# Side-chain swaps in a minibinder for a SnoaL-like polyketide cyclase

Target, a SnoaL-like polyketide cyclase: MPGARPEQASLTRDTDLSKTDETRRVIEGMVDGLNDHRIDDMAEFFHENFRWMGNFGCGTKHGLREFQDNWQRPFQAAFSEKVCVDEARLFMGEWAAAFGRQEATHSGPFMGIAATGRRVEIRYMDFWRIADGRIADNWVMVDFPHVLAQLGHDVFGGEGWEAFDRGDRTPPRPDTSQTTGETT

Starting binder: MSRSIFDLTDEEILQLMRENLDYDPERDDPAEILFEFFVYYWQQGRNPAGLTVDDFREFLRRKRERRRRR

Folding the sequences together gives this model.
Amino acid sequence: MPGARPEQASLTRDTDLSKTDETRRVIEGMVDGLNDHRIDDMAEFFHENFRWMGNFGCGTKHGLREFQDNWQRPFQAAFSEKVCVDEARLFMGEWAAAFGRQEATHSGPFMGIAATGRRVEIRYMDFWRIADGRIADNWVMVDFPHVLAQLGHDVFGGEGWEAFDRGDRTPPRPDTSQTTGETT
Amino acid sequence: MSRSIFDLTDEEILQLMRENLDYDPERDDPAEILFEFFVYYWQQGRNPAGLTVDDFREFLRRKRERRRRR
């Protein structure tokens, strides 16, 4: 199961508006460091109990080291010359949100797809919670279907999901490798 | 020309909530209302980065109407 439970993630009822400027400074500093490719020098922005909570299939990364080893470095190996472009940011107390994209070159294997050399757009939404002047939680949504389409693997075939419900397209079958009583 | 919601300060956003919603600081959380707003328009195919003050007023007024019908 992905990430922290939703009720922990939505304890926004205690939002402290006196923290908005602090939150802005922390997030802006962290983003500047990412855009300067200083990912190994980022510890000052992250809480010792930091959690990174990505899409389904990404799981939760506990602590900055696990996030760096199990997400940042593998993702950079697949997508080089990465620049994060926040199209919009908003700060409200200890909470922040950003909506934007990464621009990167597909220069290494990703999900079994060999490097294509294409420049790709990786759209994201980020939500953060600041605690003790540092990033404690980060919820991330990445538009992986759109990334895969740019790499030549468009699961929608150029149409919306509703085409499947109309019967115009047959969805891929689940892998149900049927030996009696074994798999699902 | 409607202003981007992302050009507002937290106090300006809070003031829009006071003006357009039966806002109650003991029952409402401003971050929660904002996240609801982003989700509402994202589900309609809008890029949240393009949302405006007019979009927020409309959202808040719809929310107020739903509250008053209870």

All structures and changes in binding described here come from computation, not measurement.

## The first helix and the loops

Q: What does Glu11→Tyr + Glu32→Met do to the starting binder?

A: Predicted stability is about the same. Tyr11 reaches target Leu17, where Glu11 had no lasting contact. Glu32 only grazed target Thr12, while Met32 lies against target Leu11 and Trp95. The added nonpolar contact brings no evident benefit, and the starting design remains the incumbent, the best so far.

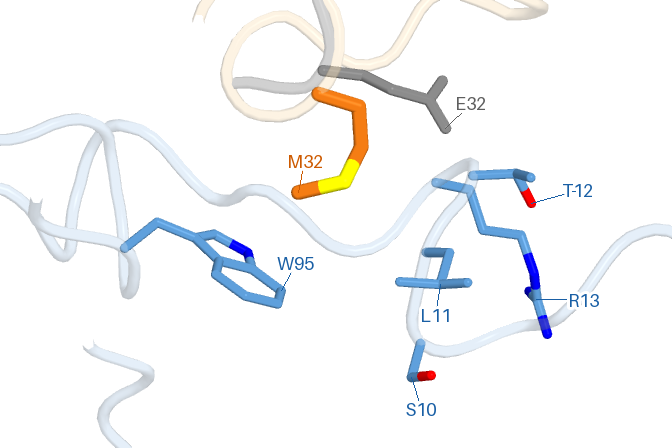
Glu32→Met near target Leu11, Thr12 and Trp95, with the old side chain gray, the new one orange and target residues blue. In every panel, a dashed line is a polar contact in that particular model; the discussion ignores those that don't recur across predictions.

Q: How does Phe6→Tyr + Asp10→Asn fare?

A: This variant is expected to be a much stronger binder and becomes the incumbent. Tyr6, in a loop, covers the same target strand residues as Phe6: Ala88, Arg89, Leu90 and Phe99. Asn10, in the first helix, retains aspartate's hydrogen bond to target Thr20 and contact with Met92, and adds a hydrogen bond to the target's Phe91 backbone. An amide can donate such a bond where a carboxylate cannot, which may explain the gain, although neither swap is tested alone.

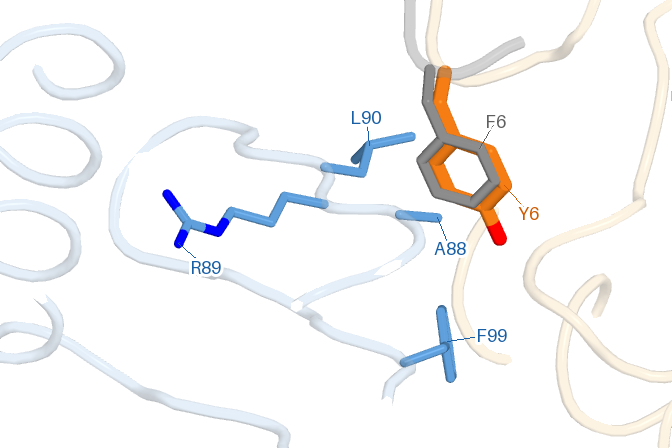
Phe6→Tyr beside target Ala88, Arg89, Leu90 and Phe99.

Q: What comes of Leu14→Ser + Pro48→Arg?

A: The pair is predicted to destabilize the complex greatly and is dropped. Leu14 touched target Leu17, and Pro48 rested against target Phe99. The variant has no reliable modelled placement, but trading these nonpolar side chains for polar ones plausibly costs packing, and losing proline may loosen its loop.

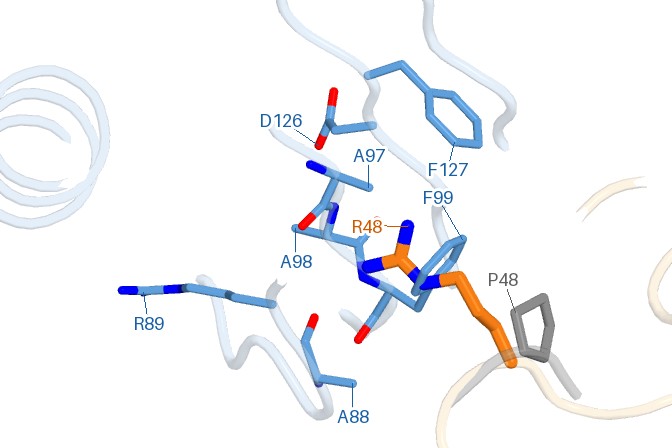
Pro48→Arg overlaid on the earlier design's pose, near target Ala88, Arg89 and Phe99.

Q: What happens with Tyr6→Phe + Glu26→Tyr?

A: Expected binding hardly changes, so the incumbent stays. Phe6 meets the same target residues as Tyr6, while Tyr26 gives up glutamate's faint contact with target Arg13. The Tyr6 hydroxyl therefore seems dispensable, which points toward Asn10 as the source of the earlier gain.

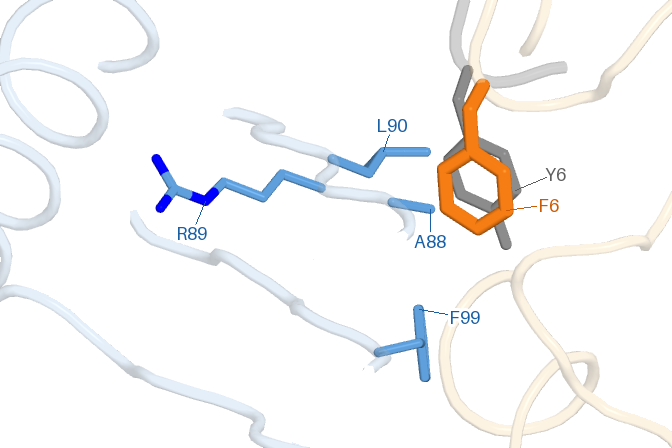
Tyr6→Phe beside target Ala88, Arg89, Leu90 and Phe99.

## The second helix and its surroundings

Q: Does Val39→Thr + Arg64→Lys matter?

A: It is predicted to leave stability essentially unchanged and is not kept. Position 39 in the second helix and position 64 in the third have no persistent contact with the target before or after these conservative swaps.

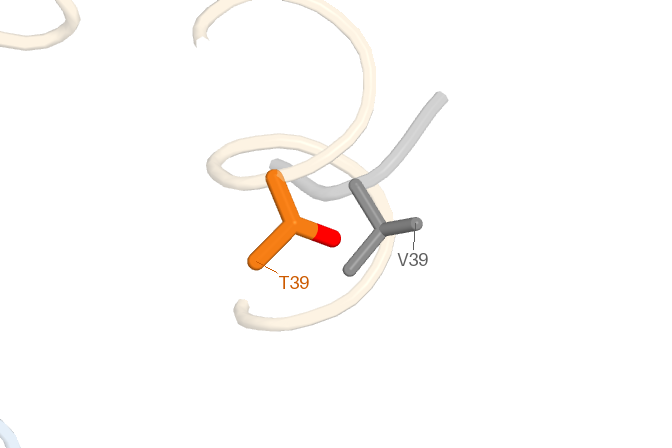
Val39→Thr, with no target residue close enough to be drawn.

Q: And Val39→Thr + Gly50→Lys?

A: This variant is expected to bind about as well as the incumbent, which stays. Thr39 now touches target Phe127 and Met141, while position 50, in a loop, remains out of contact. Elsewhere, binder Trp42 gains contacts and Tyr6 loses target Arg89, so gains and losses may cancel.

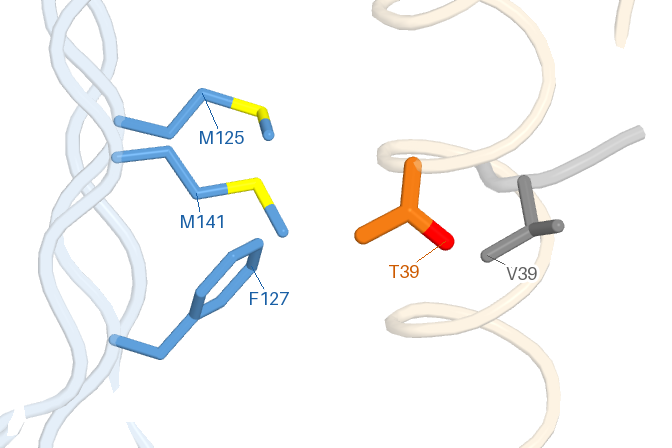
Val39→Thr near target Met125, Phe127 and Met141.

Q: What is the effect of Tyr6→Ile + Glu26→Arg?

A: Predicted stability again holds level, and the incumbent is retained. Ile6 keeps only target Ala88 from the ring's former patch, and Arg26 merely brushes the target's Thr12 and Arg13. The binder shifts, bringing its Phe35 against target Leu90, Ala96 and Ala97, which may compensate. An aromatic ring at position 6 appears optional.

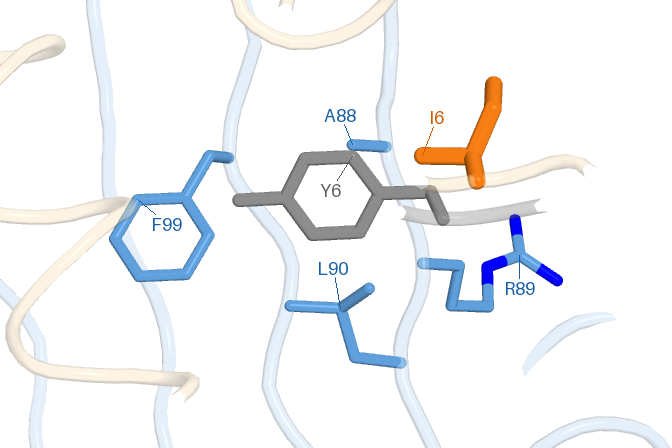
Tyr6→Ile near target Ala88, Arg89, Leu90 and Phe99.

## Hydrogen bonds and neighboring packing

Q: Where does Asn10→Asp + Ala49→Arg lead?

A: To a binder expected to be far weaker, which is discarded. Asp10 still bonds to target Thr20 but loses the bond to the Phe91 backbone. Ala49 touched only target Glu87, whereas Arg49 spreads over Asp86, Glu87 and Ala88 and bonds to the Glu87 backbone. Binder Tyr6 also loses target Phe99. The result fits an important role for the Asn10 amide, though the bulky arginine could share the blame.

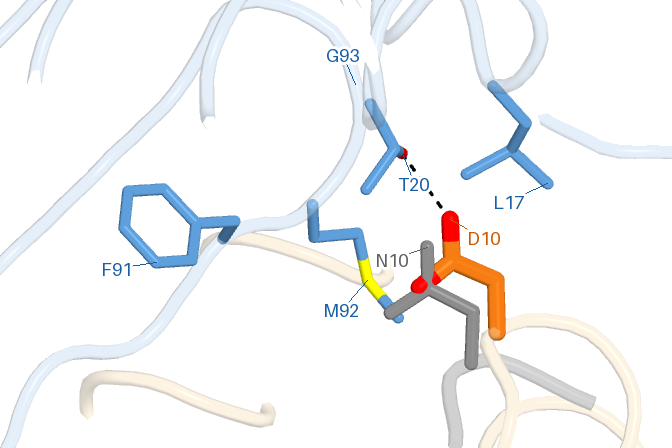
Asn10→Asp among target Leu17, Thr20, Phe91, Met92 and Gly93.

Q: How about Leu34→Phe + Asn47→Phe?

A: A large destabilization of the complex is predicted, and the incumbent stands. Leu34, in the second helix, sat against target Leu90 and Met92, while Asn47 lay lightly beside target Glu87 and Arg123. No trustworthy pose emerges. A ring may be too bulky at position 34, or poorly suited to the charged surroundings of position 47.

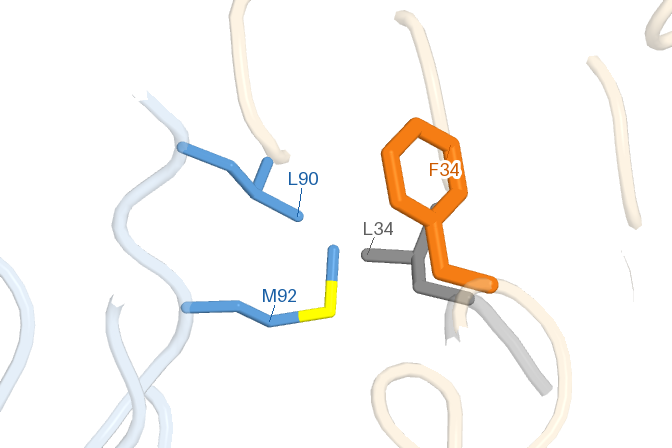
Leu34→Phe beside target Leu90 and Met92.

Q: What follows from Ile13→Val + Asp29→Tyr?

A: The variant is expected to bind much more weakly and is set aside. Ile13 touched target Met92. Asp29 lay against Arg13 in a target loop and hydrogen-bonded to both the side chain and backbone of Thr15. The new docking is uncertain, but tyrosine probably cannot reproduce those short-range bonds, and valine has less reach than isoleucine.

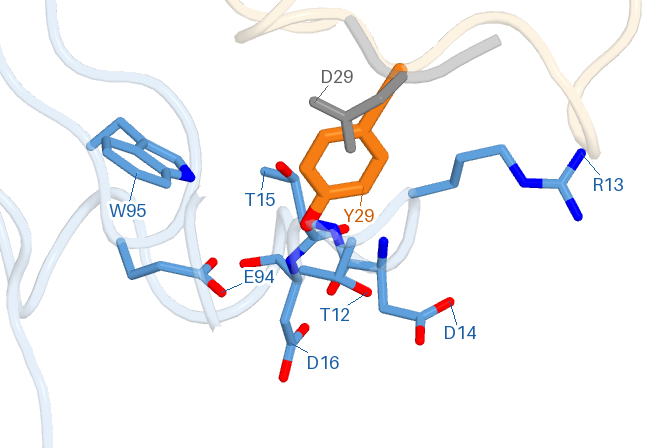
Asp29→Tyr overlaid on the earlier design's pose, near target Thr12, Arg13 and Thr15.

Q: What does Pro30→Lys + Ala49→Leu do?

A: It is predicted to destabilize the complex severely and is not carried forward. Pro30, at the start of the second helix, touched target Met92, and Ala49 fitted against target Glu87. The model cannot place this variant with confidence. Both larger side chains tried at position 49 accompany large losses, suggesting limited room, but each comes with another suspect swap.

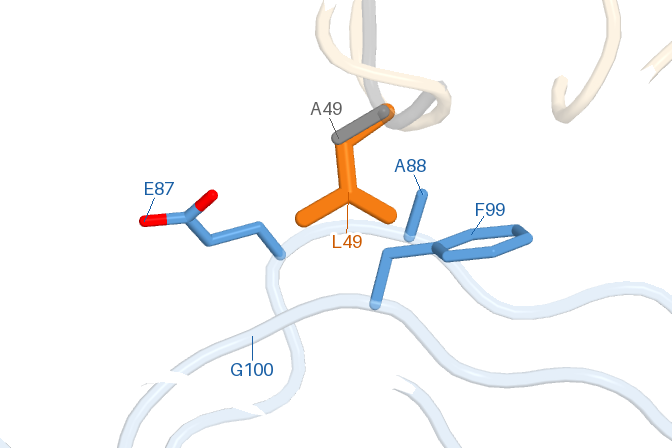
Ala49→Leu overlaid on the earlier design's pose, near target Glu87, Ala88 and Phe99.

## The target's sheet and its rim

Q: How does the complex respond to Phe35→Tyr + Phe38→Trp?

A: Its predicted stability falls sharply, so both phenylalanines stay. Phe35 lay against target Trp95 and Phe127, and Phe38 against target Phe99. With no dependable new pose, the cause is inferred: this nonpolar surface may offer no partner for a hydroxyl, or no space for a larger ring.

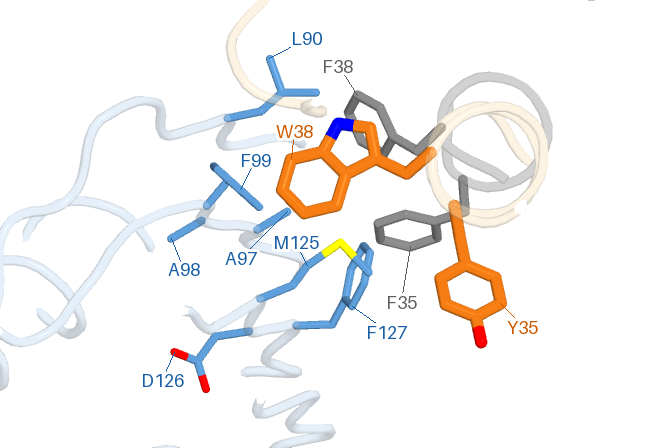
Phe38→Trp + Phe35→Tyr near target Leu90, Ala97, Phe99 and Phe127.

Q: What about Tyr6→Arg + Leu14→Trp?

A: A far weaker binder is expected, and the incumbent is unchanged. The variant's position on the target is unresolved. Arginine would put a positive charge where tyrosine covered target Leu90, Phe99 and the like-charged Arg89, a site that tolerates phenylalanine and isoleucine. Tryptophan might also crowd target Leu17, which Leu14 touched.

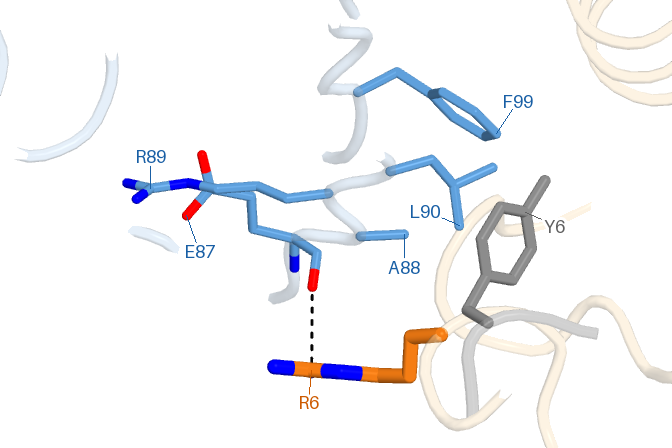
Tyr6→Arg near target Glu87, Ala88, Arg89, Leu90 and Phe99.

Q: What results from Asn10→Val + Asp29→Ala?

A: These swaps are predicted to destabilize the complex markedly and are rejected. No credible arrangement is found. Neither new side chain can form hydrogen bonds, so the binder presumably loses Asn10's links to target Thr20 and Phe91 along with Asp29's links to target Thr15.

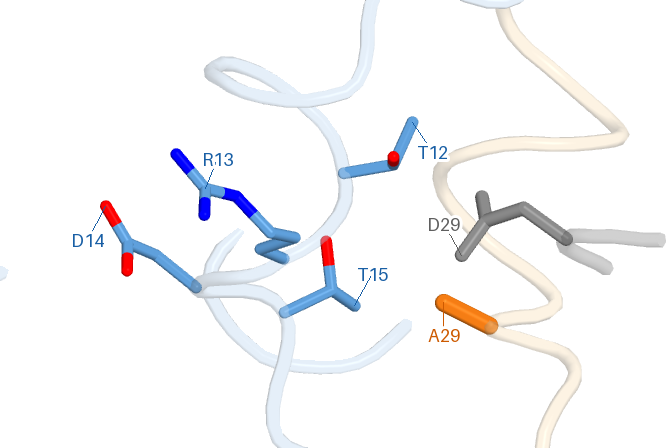
Asp29→Ala beside target Thr12, Arg13, Asp14 and Thr15.

Q: How does Leu34→Ile + Tyr41→Glu compare?

A: It is predicted to stabilize the complex and becomes the incumbent. Ile34 keeps leucine's contact with target Leu90 but leaves Met92, and neither residue at position 41 steadily touches the target. Nearby, binder Phe35 gains target Ala96 and Ala97, and binder Phe38 gains Leu90. The reshaped side chain may let the helix settle against the sheet, but similar Phe35 contacts appear in variants that do not improve, and Glu41 may contribute too.

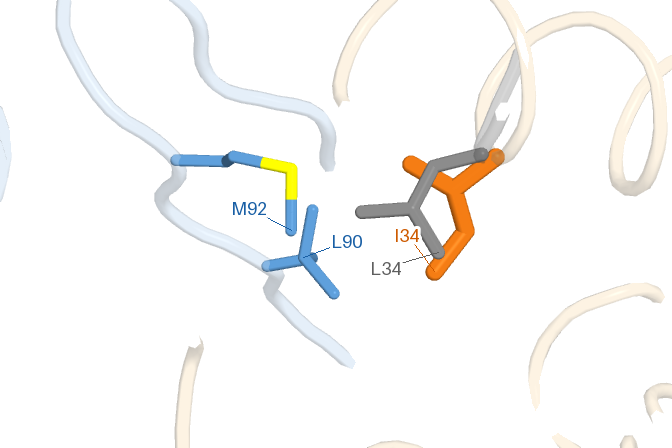
Leu34→Ile beside target Leu90 and Met92.

## What the target wants

The best design overall carries Phe6→Tyr + Asp10→Asn + Leu34→Ile + Tyr41→Glu. It has a confidently modelled interface and is expected to be a much stronger binder than the starting design.

Its sequence: MSRSIYDLTNEEILQLMRENLDYDPERDDPAEIIFEFFVYEWQQGRNPAGLTVDDFREFLRRKRERRRRR

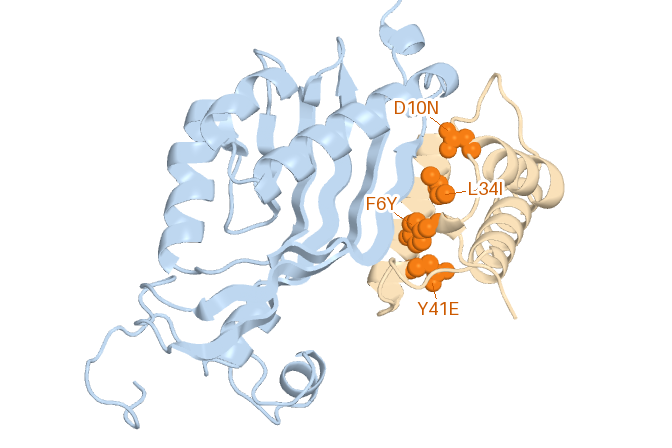
The whole final complex, with the target pale blue, the binder pale orange and side chains that differ from the start as orange spheres.

The predictions favor a nonpolar face laid across the target's sheet. Binder Ile34 meets target Leu90, and binder Phe35, Phe38 and Trp42 together cover target Trp95, Ala97, Phe99, Met125, Phe127 and Met141. Binder Ile13, Pro30 and Ala31 surround target Met92, while Pro48 adds contact with target Phe99. Position 6 accepts tyrosine, phenylalanine or isoleucine.

At the rim, they favor short polar side chains on the binder: Asn10 for target Thr20 and the Phe91 backbone, Asp29 for target Thr15, and Asn47 for target Glu87.

Because the swaps come in pairs, the warnings are provisional. The predictions argue against removing those hydrogen-bonding groups, enlarging binder positions 34, 35, 38 or 49, and placing long, positively charged side chains at 6, 30 or 48. Extra peripheral contacts, as at binder positions 11, 32 and 39, bring no predicted gain.